A leucine stands out from one helix of this site, with small and nonpolar neighbors beside it and acidic residues around the rim. It belongs to the target, an adaptor protein ClpS core domain-containing protein from Sordariaceae, of which the sequence below may be a single domain. All structures and binding effects here are computed, and only experiments could confirm them.

Target: MTTSADIVLPPEGTLTSHQIDGICIMRKTLLGSPSYDEVWGTLSLTSDAINLDVPTMLLWQDEGQKQRNVLFYCIDEGEEAVAMEICQILLDAKNKETLQDLVDATCYIHGEATSFRELAESKGFERILTMLERVGCLSSIST

Starting design, an 83-residue minibinder: MSEEERERKARRQFREAFRNLKKALRRAVRGVKRDGKEMAPYYLNEARKTFRKEAKKLTSDETKEELLQAFFDLAKLYKKATA

Computed backbone of the complex, before any changes:
């Protein structure tokens, strides 16, 4: 079944390959965008270009073995400040729900389910952990 | 319209949009040189408005993504030129 008679519409909520490519472009650009204005500019232009809302772009988990959303991606790539600006943008937009969903996710490091706290701690990124604890997105548990 | 015709149209649309983005970023650099480095975010945001206008003219999703990448590349050059 490979003809025009078998036009298959994508399932609802499925991203097109072009939307995924745009998210990937966005993520790479974010790593060089250290200020609030540059981070927001990157998010908003991508949203317009691929016709996808900002929360959905942020929540998307990559298709590789790691399955990282944008926060996990930034932390894994060593960019604490960029991750903090994304958090602040969501807080300023009063979208704590999306921020909570980003933080509650997991990624996989060498096949092992890894929490946001575990990843950030492994990188020594204490500022973002403090920030998220203060706004109530992370439980305070010392090790 | 044939696949070949659609591709030619998409490439033509992209070339025109990219030319307009380059003009917008050159204007932004000139604005910063005239008004001072503190205006760099303002003029970059004006260039973002041009991106939005040009991206809406594109009929191919692939060319919209190409233009997005092209804009981000130009923005990096802009930051170097206005540092």
């Amino acid at each position: 079944m490979t003809t025009s008679a078998d036009i298959v519409l994508p399932p609802e909520g499925t991203l097109t390959s072009h939307q995924i490519d745009g998210i990937c472009i966005m993520r790479k650009t974010l790593l060089g965008s250290p200020s609030y204005d540059e981070v927001w500019g990157t998010l908003s232009l991508t949203s317009d270009a691929i016709n996808l809302d900002v929360p959905t772009m942020l929540l998307w988990q990559d298709e590789g073995q790691k399955q990282r959303n944008v926060l996990f991606y930034c932390i894994d790539e060593g960019e604490e400040a960029v991750a903090m600006e994304i958090c602040q943008i969501l807080l300023d937009a009063k979208n704590k729900e999306t921020l909570q969903d980003l933080v509650d996710a997991t990624c996989y490091i060498h096949g092992e389910a890894t929490s946001f706290r575990e990843l950030a701690e492994s990188k020594g990124f204490e500022r973002i952990l403090t920030m998220l604890e203060r706004v109530g997105c992370l439980s305070s548990i010392s090790t | 319209m044939s696949e070949e015709e659609r591709e030619r149209k998409a490439r033509r649309q992209f070339r025109e949009a990219f030319r307009n983005l380059k003009k917008a970023l050159r204007r932004a650099v000139r604005g910063v040189k005239r008004d001072g480095k503190e205006m760099a975010p303002y003029y970059l945001n004006e260039a973002r408005k041009t991106f939005r206008k040009e991206a809406k003219k594109l009929t191919s999703d692939e060319t919209k993504e190409e233009l997005l990448q092209a804009f981000f590349d130009l923005a990096k050059l802009y930051k170097k030129a206005t540092a």

That leucine is target L45. The binder meets the site with its second helix (R48, F51, R52) and its third (D61, E62, E65, L68, Q69, F71, F72, K79). Every substitution is in the binder, and each variant is made from and compared with the running best, initially the starting design.

Might the variant with R to L at position 48 be expected to bind the target more poorly?

Prediction: Yes, far poorer binding is expected. Binder R48 forms a salt bridge with target D37 and lies against target G41 and L45. With leucine, the binder cannot be placed reliably. Leucine offers a nonpolar surface but lacks the reach and charge that the acidic rim probably calls for.

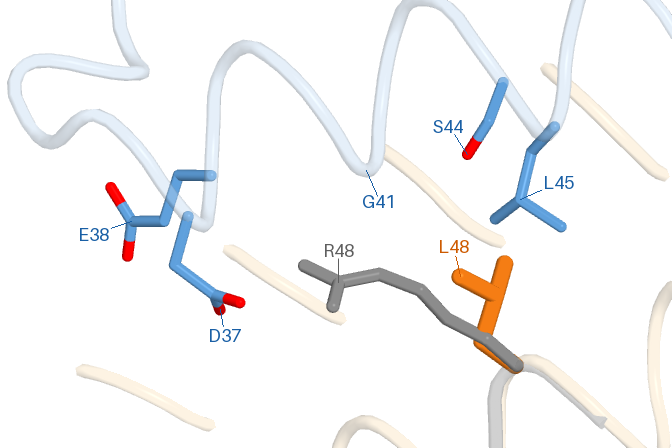
R to L at position 48, overlaid on the earlier pose near target D37, G41 and L45, with the old side chain gray, the new one orange and target residues blue. Here and below, any dashes link polar atoms that lie close in one sampled model; the description keeps to bonds found in a majority of the models.

If the running best acquires F to I at position 72, which direction would binding be expected to move?

Prediction: Sharply downward, most likely. The ring of binder F72 spans target I25, T29 and T42, and the variant has no dependable docking arrangement. A shorter, branched side chain probably cannot cover that patch, however hydrophobic it is.

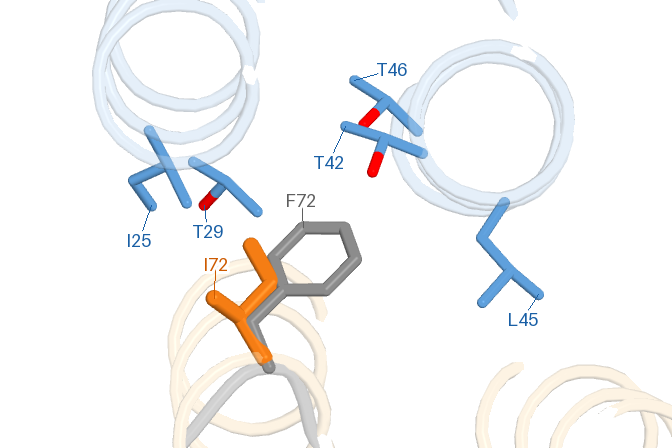
F to I at position 72, overlaid on the earlier pose near target I25, T29 and T42.

Is predicted binding gained or reduced with R to K at position 48 and E to L at position 62?

Prediction: Greatly reduced. No convincing complex emerges. Lysine keeps the charge but may pair with target D37 less well than arginine's broad tip, while leucine replaces a glutamate resting against target H18. Either substitution could be responsible.

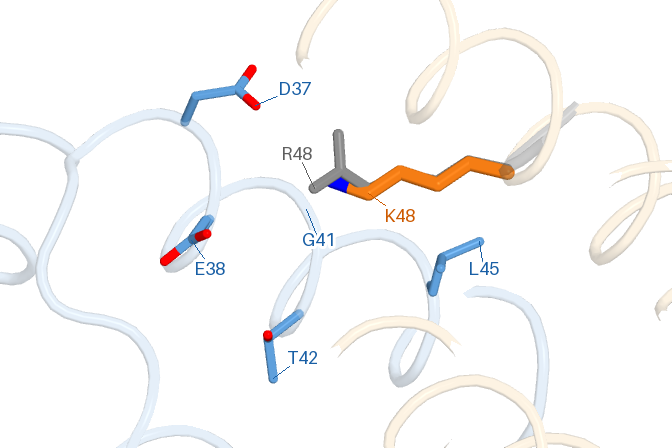
R to K at position 48, overlaid on the earlier pose near target D37, E38 and L45.

Might the variant with F to L at position 51 be expected to bind more poorly?

Prediction: Yes, much more poorly. Binder F51 covers target L45 and A49, and with leucine the binder's placement becomes uncertain. The ring's bulk may be needed to enclose target L45 or to brace the binder's own helices.

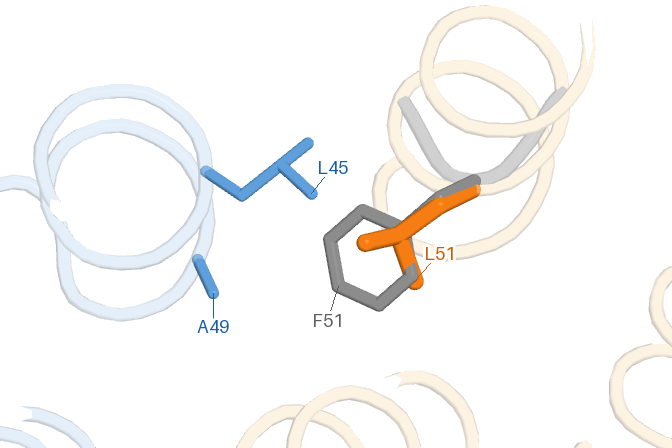
F to L at position 51, overlaid on the earlier pose near target L45 and A49.

Supposing the running best acquires F to Y at position 72, which way would modelled binding move?

Prediction: Far downward, most likely. Tyrosine only adds a hydroxyl to the ring that meets target I25, T29 and T42, yet no reliable pose remains. The fit may leave no room for it, or may bury it without a good hydrogen-bond partner.

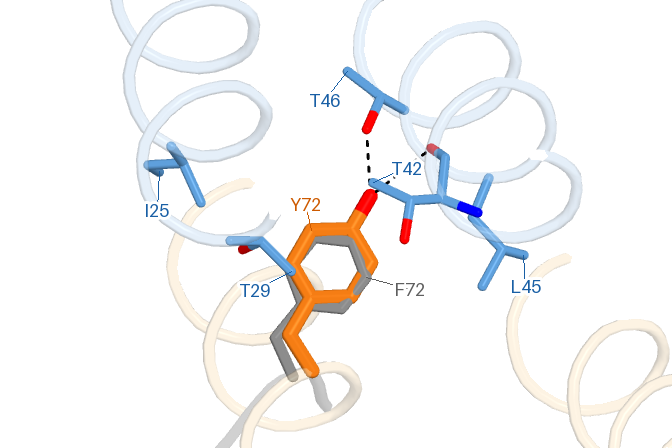
F to Y at position 72, with target I25, T29 and T42.

Is predicted binding gained or reduced with E to L at position 62 and K to V at position 79?

Prediction: Reduced, by a wide margin. Binder K79 hydrogen-bonds to the backbone of target G32 and forms a salt bridge with target E38. Valine's side chain can do neither, which may explain why the variant finds no clear placement. The leucine near target H18 is never tested alone, however, and could share the blame.

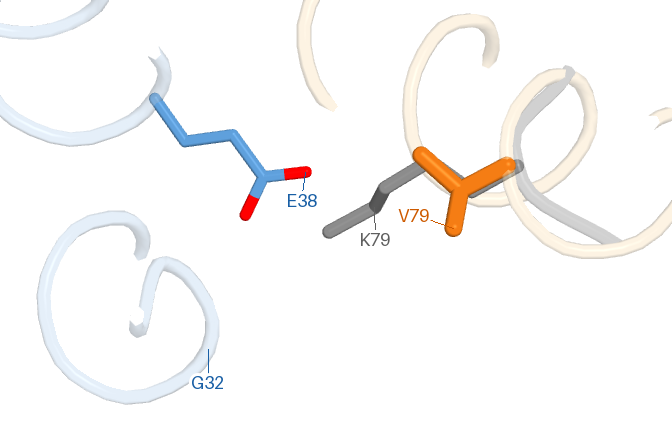
K to V at position 79, overlaid on the earlier pose near target G32 and E38.

Might the variant with A to L at position 55 and E to K at position 62 be expected to bind more poorly?

Prediction: No; it should bind far better. Binder A55 has no lasting contact, whereas L55 reaches target D48 and A49. Meanwhile binder F51 lets go of target A49, and K62 gives up the glutamate's contact with target H18. The leucine plausibly fills empty space, and the lysine may suit an acidic target from a distance, but their shares cannot be separated. Both are carried forward in the new running best.

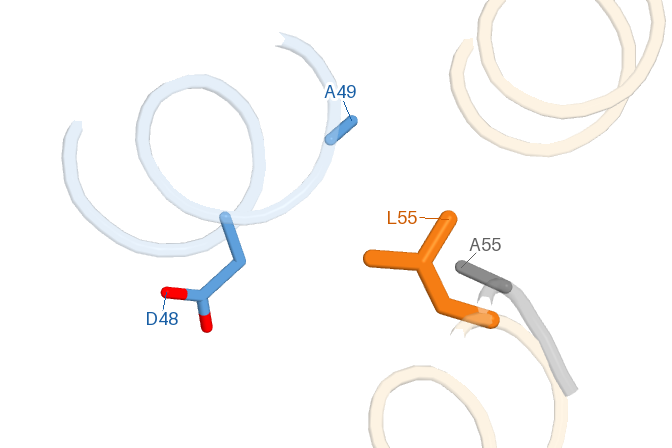
A to L at position 55, with target D48 and A49.

If the running best acquires D to G at position 61 and K to A at position 64, where would predicted binding go?

Prediction: Steeply downward, most likely. Binder D61 lies against target H18 and makes a backbone hydrogen bond to it, while binder K64 only grazes target H18 and A49. The variant has no trustworthy pose. Such light contacts hardly explain the size of the loss, though glycine may loosen the start of the third helix.

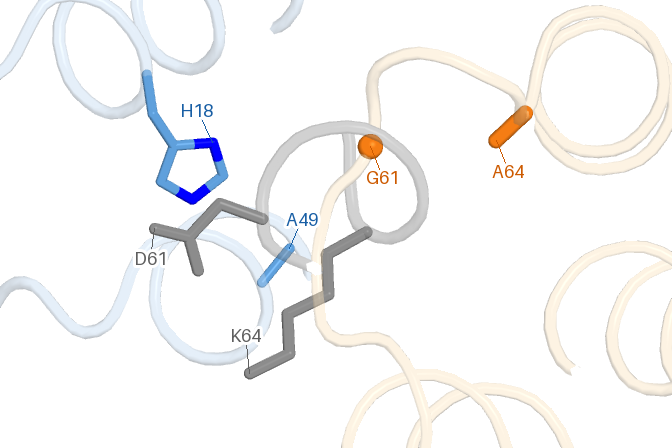
D to G at position 61 and K to A at position 64, overlaid on the earlier pose near target H18 and A49.

Is modelled binding gained or reduced with E to K at position 65 and L to F at position 68?

Prediction: Heavily reduced. Binder L68 nestles among target I25, L45, T46 and A49, and binder E65 hydrogen-bonds to target H18 close to target D21. Lysine looks a reasonable partner for that aspartate, yet the complex becomes ill defined. Crowding by the larger ring is a plausible cause, although neither substitution is isolated.

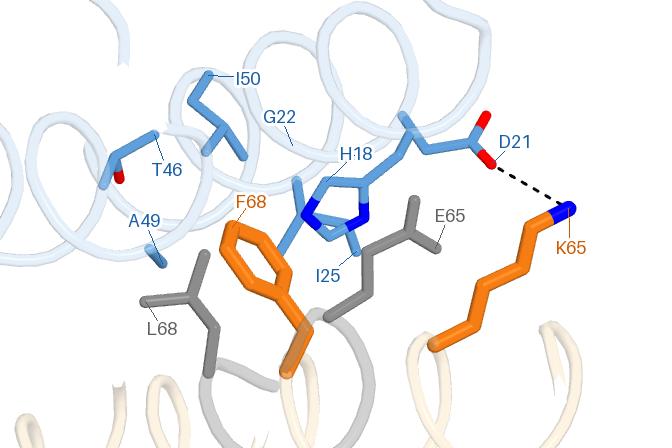
L to F at position 68 and E to K at position 65, with target H18, D21, I25, T46 and A49.

Might the variant with R to A at position 52 and D to T at position 61 be expected to bind more poorly?

Prediction: Yes, far poorer binding is expected. Binder R52 hydrogen-bonds to target S44, leans on target L45 and forms a salt bridge with target D48. Alanine is probably too short for any of these roles, and no secure pose is found. The threonine near target H18 may also contribute.

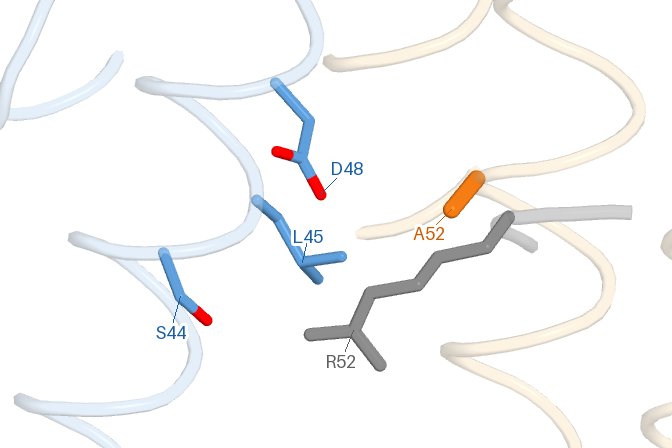
R to A at position 52, with target S44, L45 and D48.

Supposing the running best acquires Q to L at position 69 and F to M at position 71, which way would computed binding move?

Prediction: Probably nowhere; it stays about flat. Binder L69 touches target I25 as glutamine does, and binder M71 takes over the ring's contact with target L45, which binder F72 now also reaches. Similar packing seems to be achieved by different side chains. Neither substitution is kept.

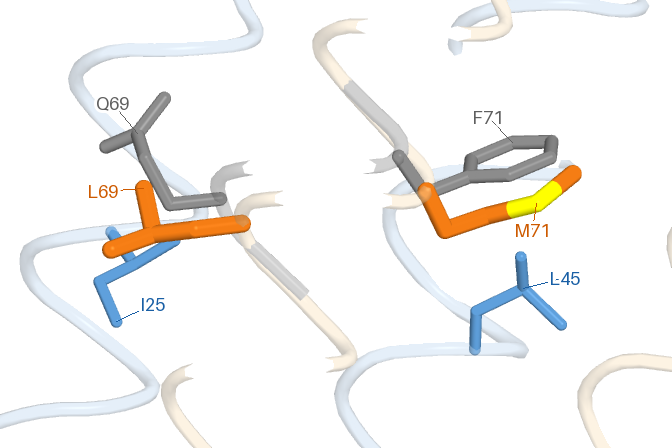
F to M at position 71 and Q to L at position 69, with target I25 and L45.

Is predicted binding gained or reduced with E to V at position 65?

Prediction: Gained. Binder E65 hydrogen-bonds to target H18 but holds a negative charge near target D21. Valine fits against both residues with no charge. Relief of that repulsion probably outweighs losing the hydrogen bond and the contact between binder L68 and target I25. This variant becomes the running best.

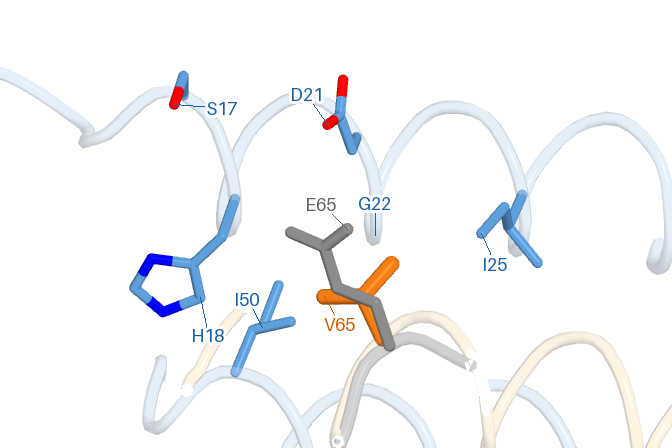
E to V at position 65, with target H18, D21 and I25.

Might the variant with V to E at position 65 and K to F at position 79 be expected to bind more poorly?

Prediction: Yes, much more poorly. Glutamate restores the hydrogen bond to target H18 along with the like charge beside target D21. Binder F79 loses the lysine's links to target G32 and E38 without finding a steady replacement, and the binder shifts on the site. The drop exceeds the earlier gain from valine, suggesting that both substitutions cost something.

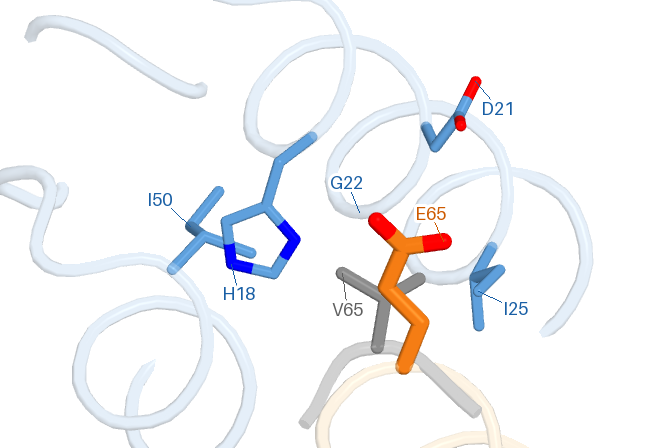
V to E at position 65, with target H18, D21 and I25.

If the running best acquires F to Y at position 71 and K to H at position 79, which direction would predicted binding move?

Prediction: Probably neither way. Binder Y71 still rests on target L45. Binder H79 gives up the bond to target G32 and trades the salt bridge with target E38 for a hydrogen bond, while binder R48 gains a salt bridge to that glutamate. Keeping target E38 engaged may be what matters. The running best is unchanged.

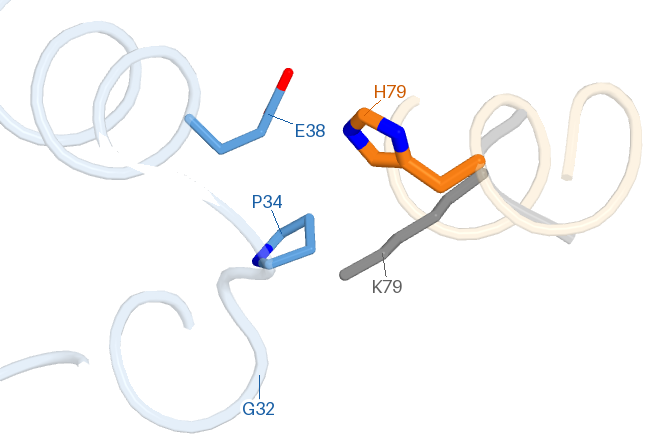
K to H at position 79, with target G32, P34 and E38.

Is computed binding gained or reduced with D to T at position 61?

Prediction: Neither; it is essentially unchanged. Threonine meets target H18 much as aspartate does, so the charge appears dispensable. The substitution is not kept, but it suggests that the earlier loss, when it accompanied R to A at position 52, comes mainly from removing the arginine.

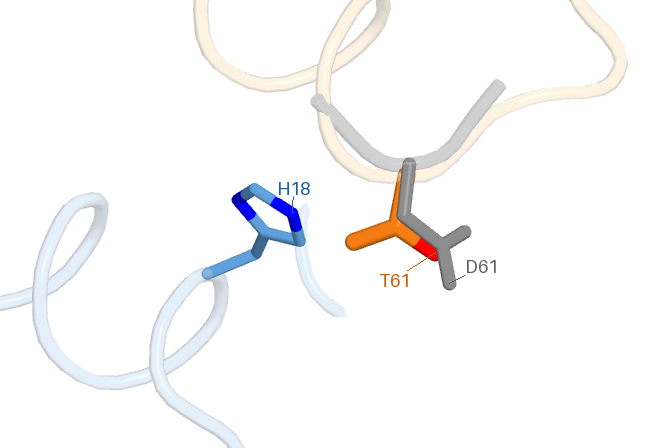
D to T at position 61, with target H18.

Might the variant with Q to E at position 69 be expected to bind more poorly?

Prediction: No; binding should be similar. Glutamate has nearly the shape of glutamine and keeps the contact with target I25, which probably relies on the side chain's carbon stem more than its tip. The running best retains Q69.

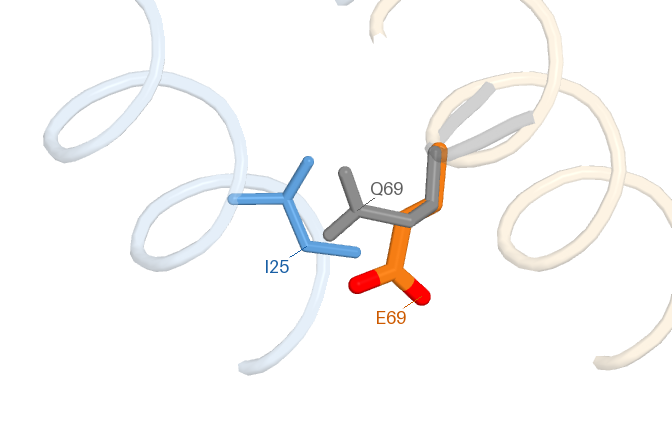
Q to E at position 69, with target I25.

Supposing the running best acquires D to E at position 61 and F to E at position 72, where would modelled binding go?

Prediction: Downward, most likely. Binder F72 covers target I25, T29, T42 and L45, whereas E72 reaches only T29, and binder E61 merely brushes target H18 and A49. Binder R48 also loses target D37, and binder L68 swaps target L45 for I25, although binder F51 regains target A49. A charge on a largely nonpolar patch is the likelier cause, but it is not tested alone.

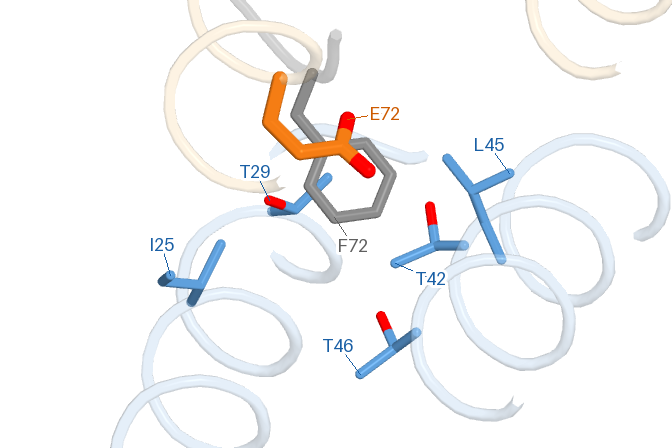
F to E at position 72, with target I25, T29, T42 and L45.

Is predicted binding gained or reduced with L to I at position 68 and Q to I at position 69?

Prediction: Greatly reduced. Binder L68 fits against target L45, T46 and A49, and binder Q69 against target I25, but the variant cannot be docked with any certainty. Isoleucine branches next to the backbone, so it may fit these surfaces badly or strain the helix at either position.

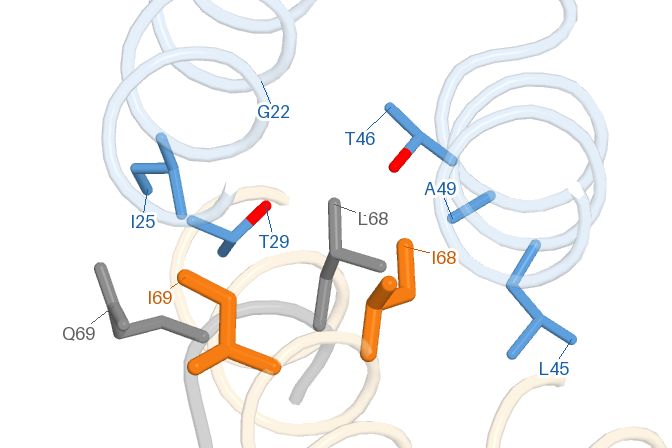
L to I at position 68 and Q to I at position 69, with target I25, L45, T46 and A49.

The best design overall carries A to L at position 55, E to K at position 62 and E to V at position 65. It is predicted to bind far better than the starting design, and its interface is modelled with confidence.

Final design: MSEEERERKARRQFREAFRNLKKALRRAVRGVKRDGKEMAPYYLNEARKTFRKELKKLTSDKTKVELLQAFFDLAKLYKKATA

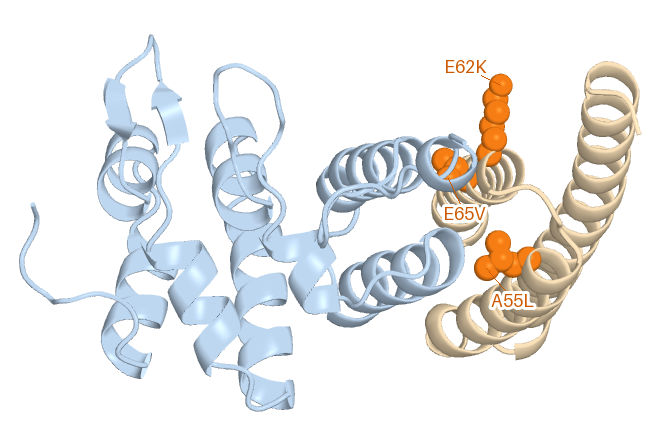
The whole final complex, with the target pale blue, the binder pale orange and the side chains that differ from the start as orange spheres.

The predictions favor a closely fitted nonpolar center around target I25, L45 and A49. In the binder, that means phenylalanine at positions 51 and 72 and leucine at position 68, extended by leucine at position 55, whose benefit is seen together with lysine at position 62. Shape appears to count as much as hydrophobicity.

At the acidic rim, they favor binder arginines at positions 48 and 52, facing target D37 and D48 respectively, and a hydrogen-bond donor such as lysine or histidine at position 79, facing target E38. Binder position 65, beside target D21, does better with uncharged valine than with glutamate. Other binder positions allow some choice: aspartate or threonine at 61, glutamine, glutamate or leucine at 69, and phenylalanine, methionine or tyrosine at 71.

The predictions argue against replacing the binder's phenylalanines at 51 and 72, shortening its interface arginines, or placing an acid next to target D21. On the weaker evidence of paired substitutions, they also disfavor glycine at binder position 61, leucine at 62, phenylalanine at 68, isoleucines at 68 and 69, and a nonpolar side chain at 79.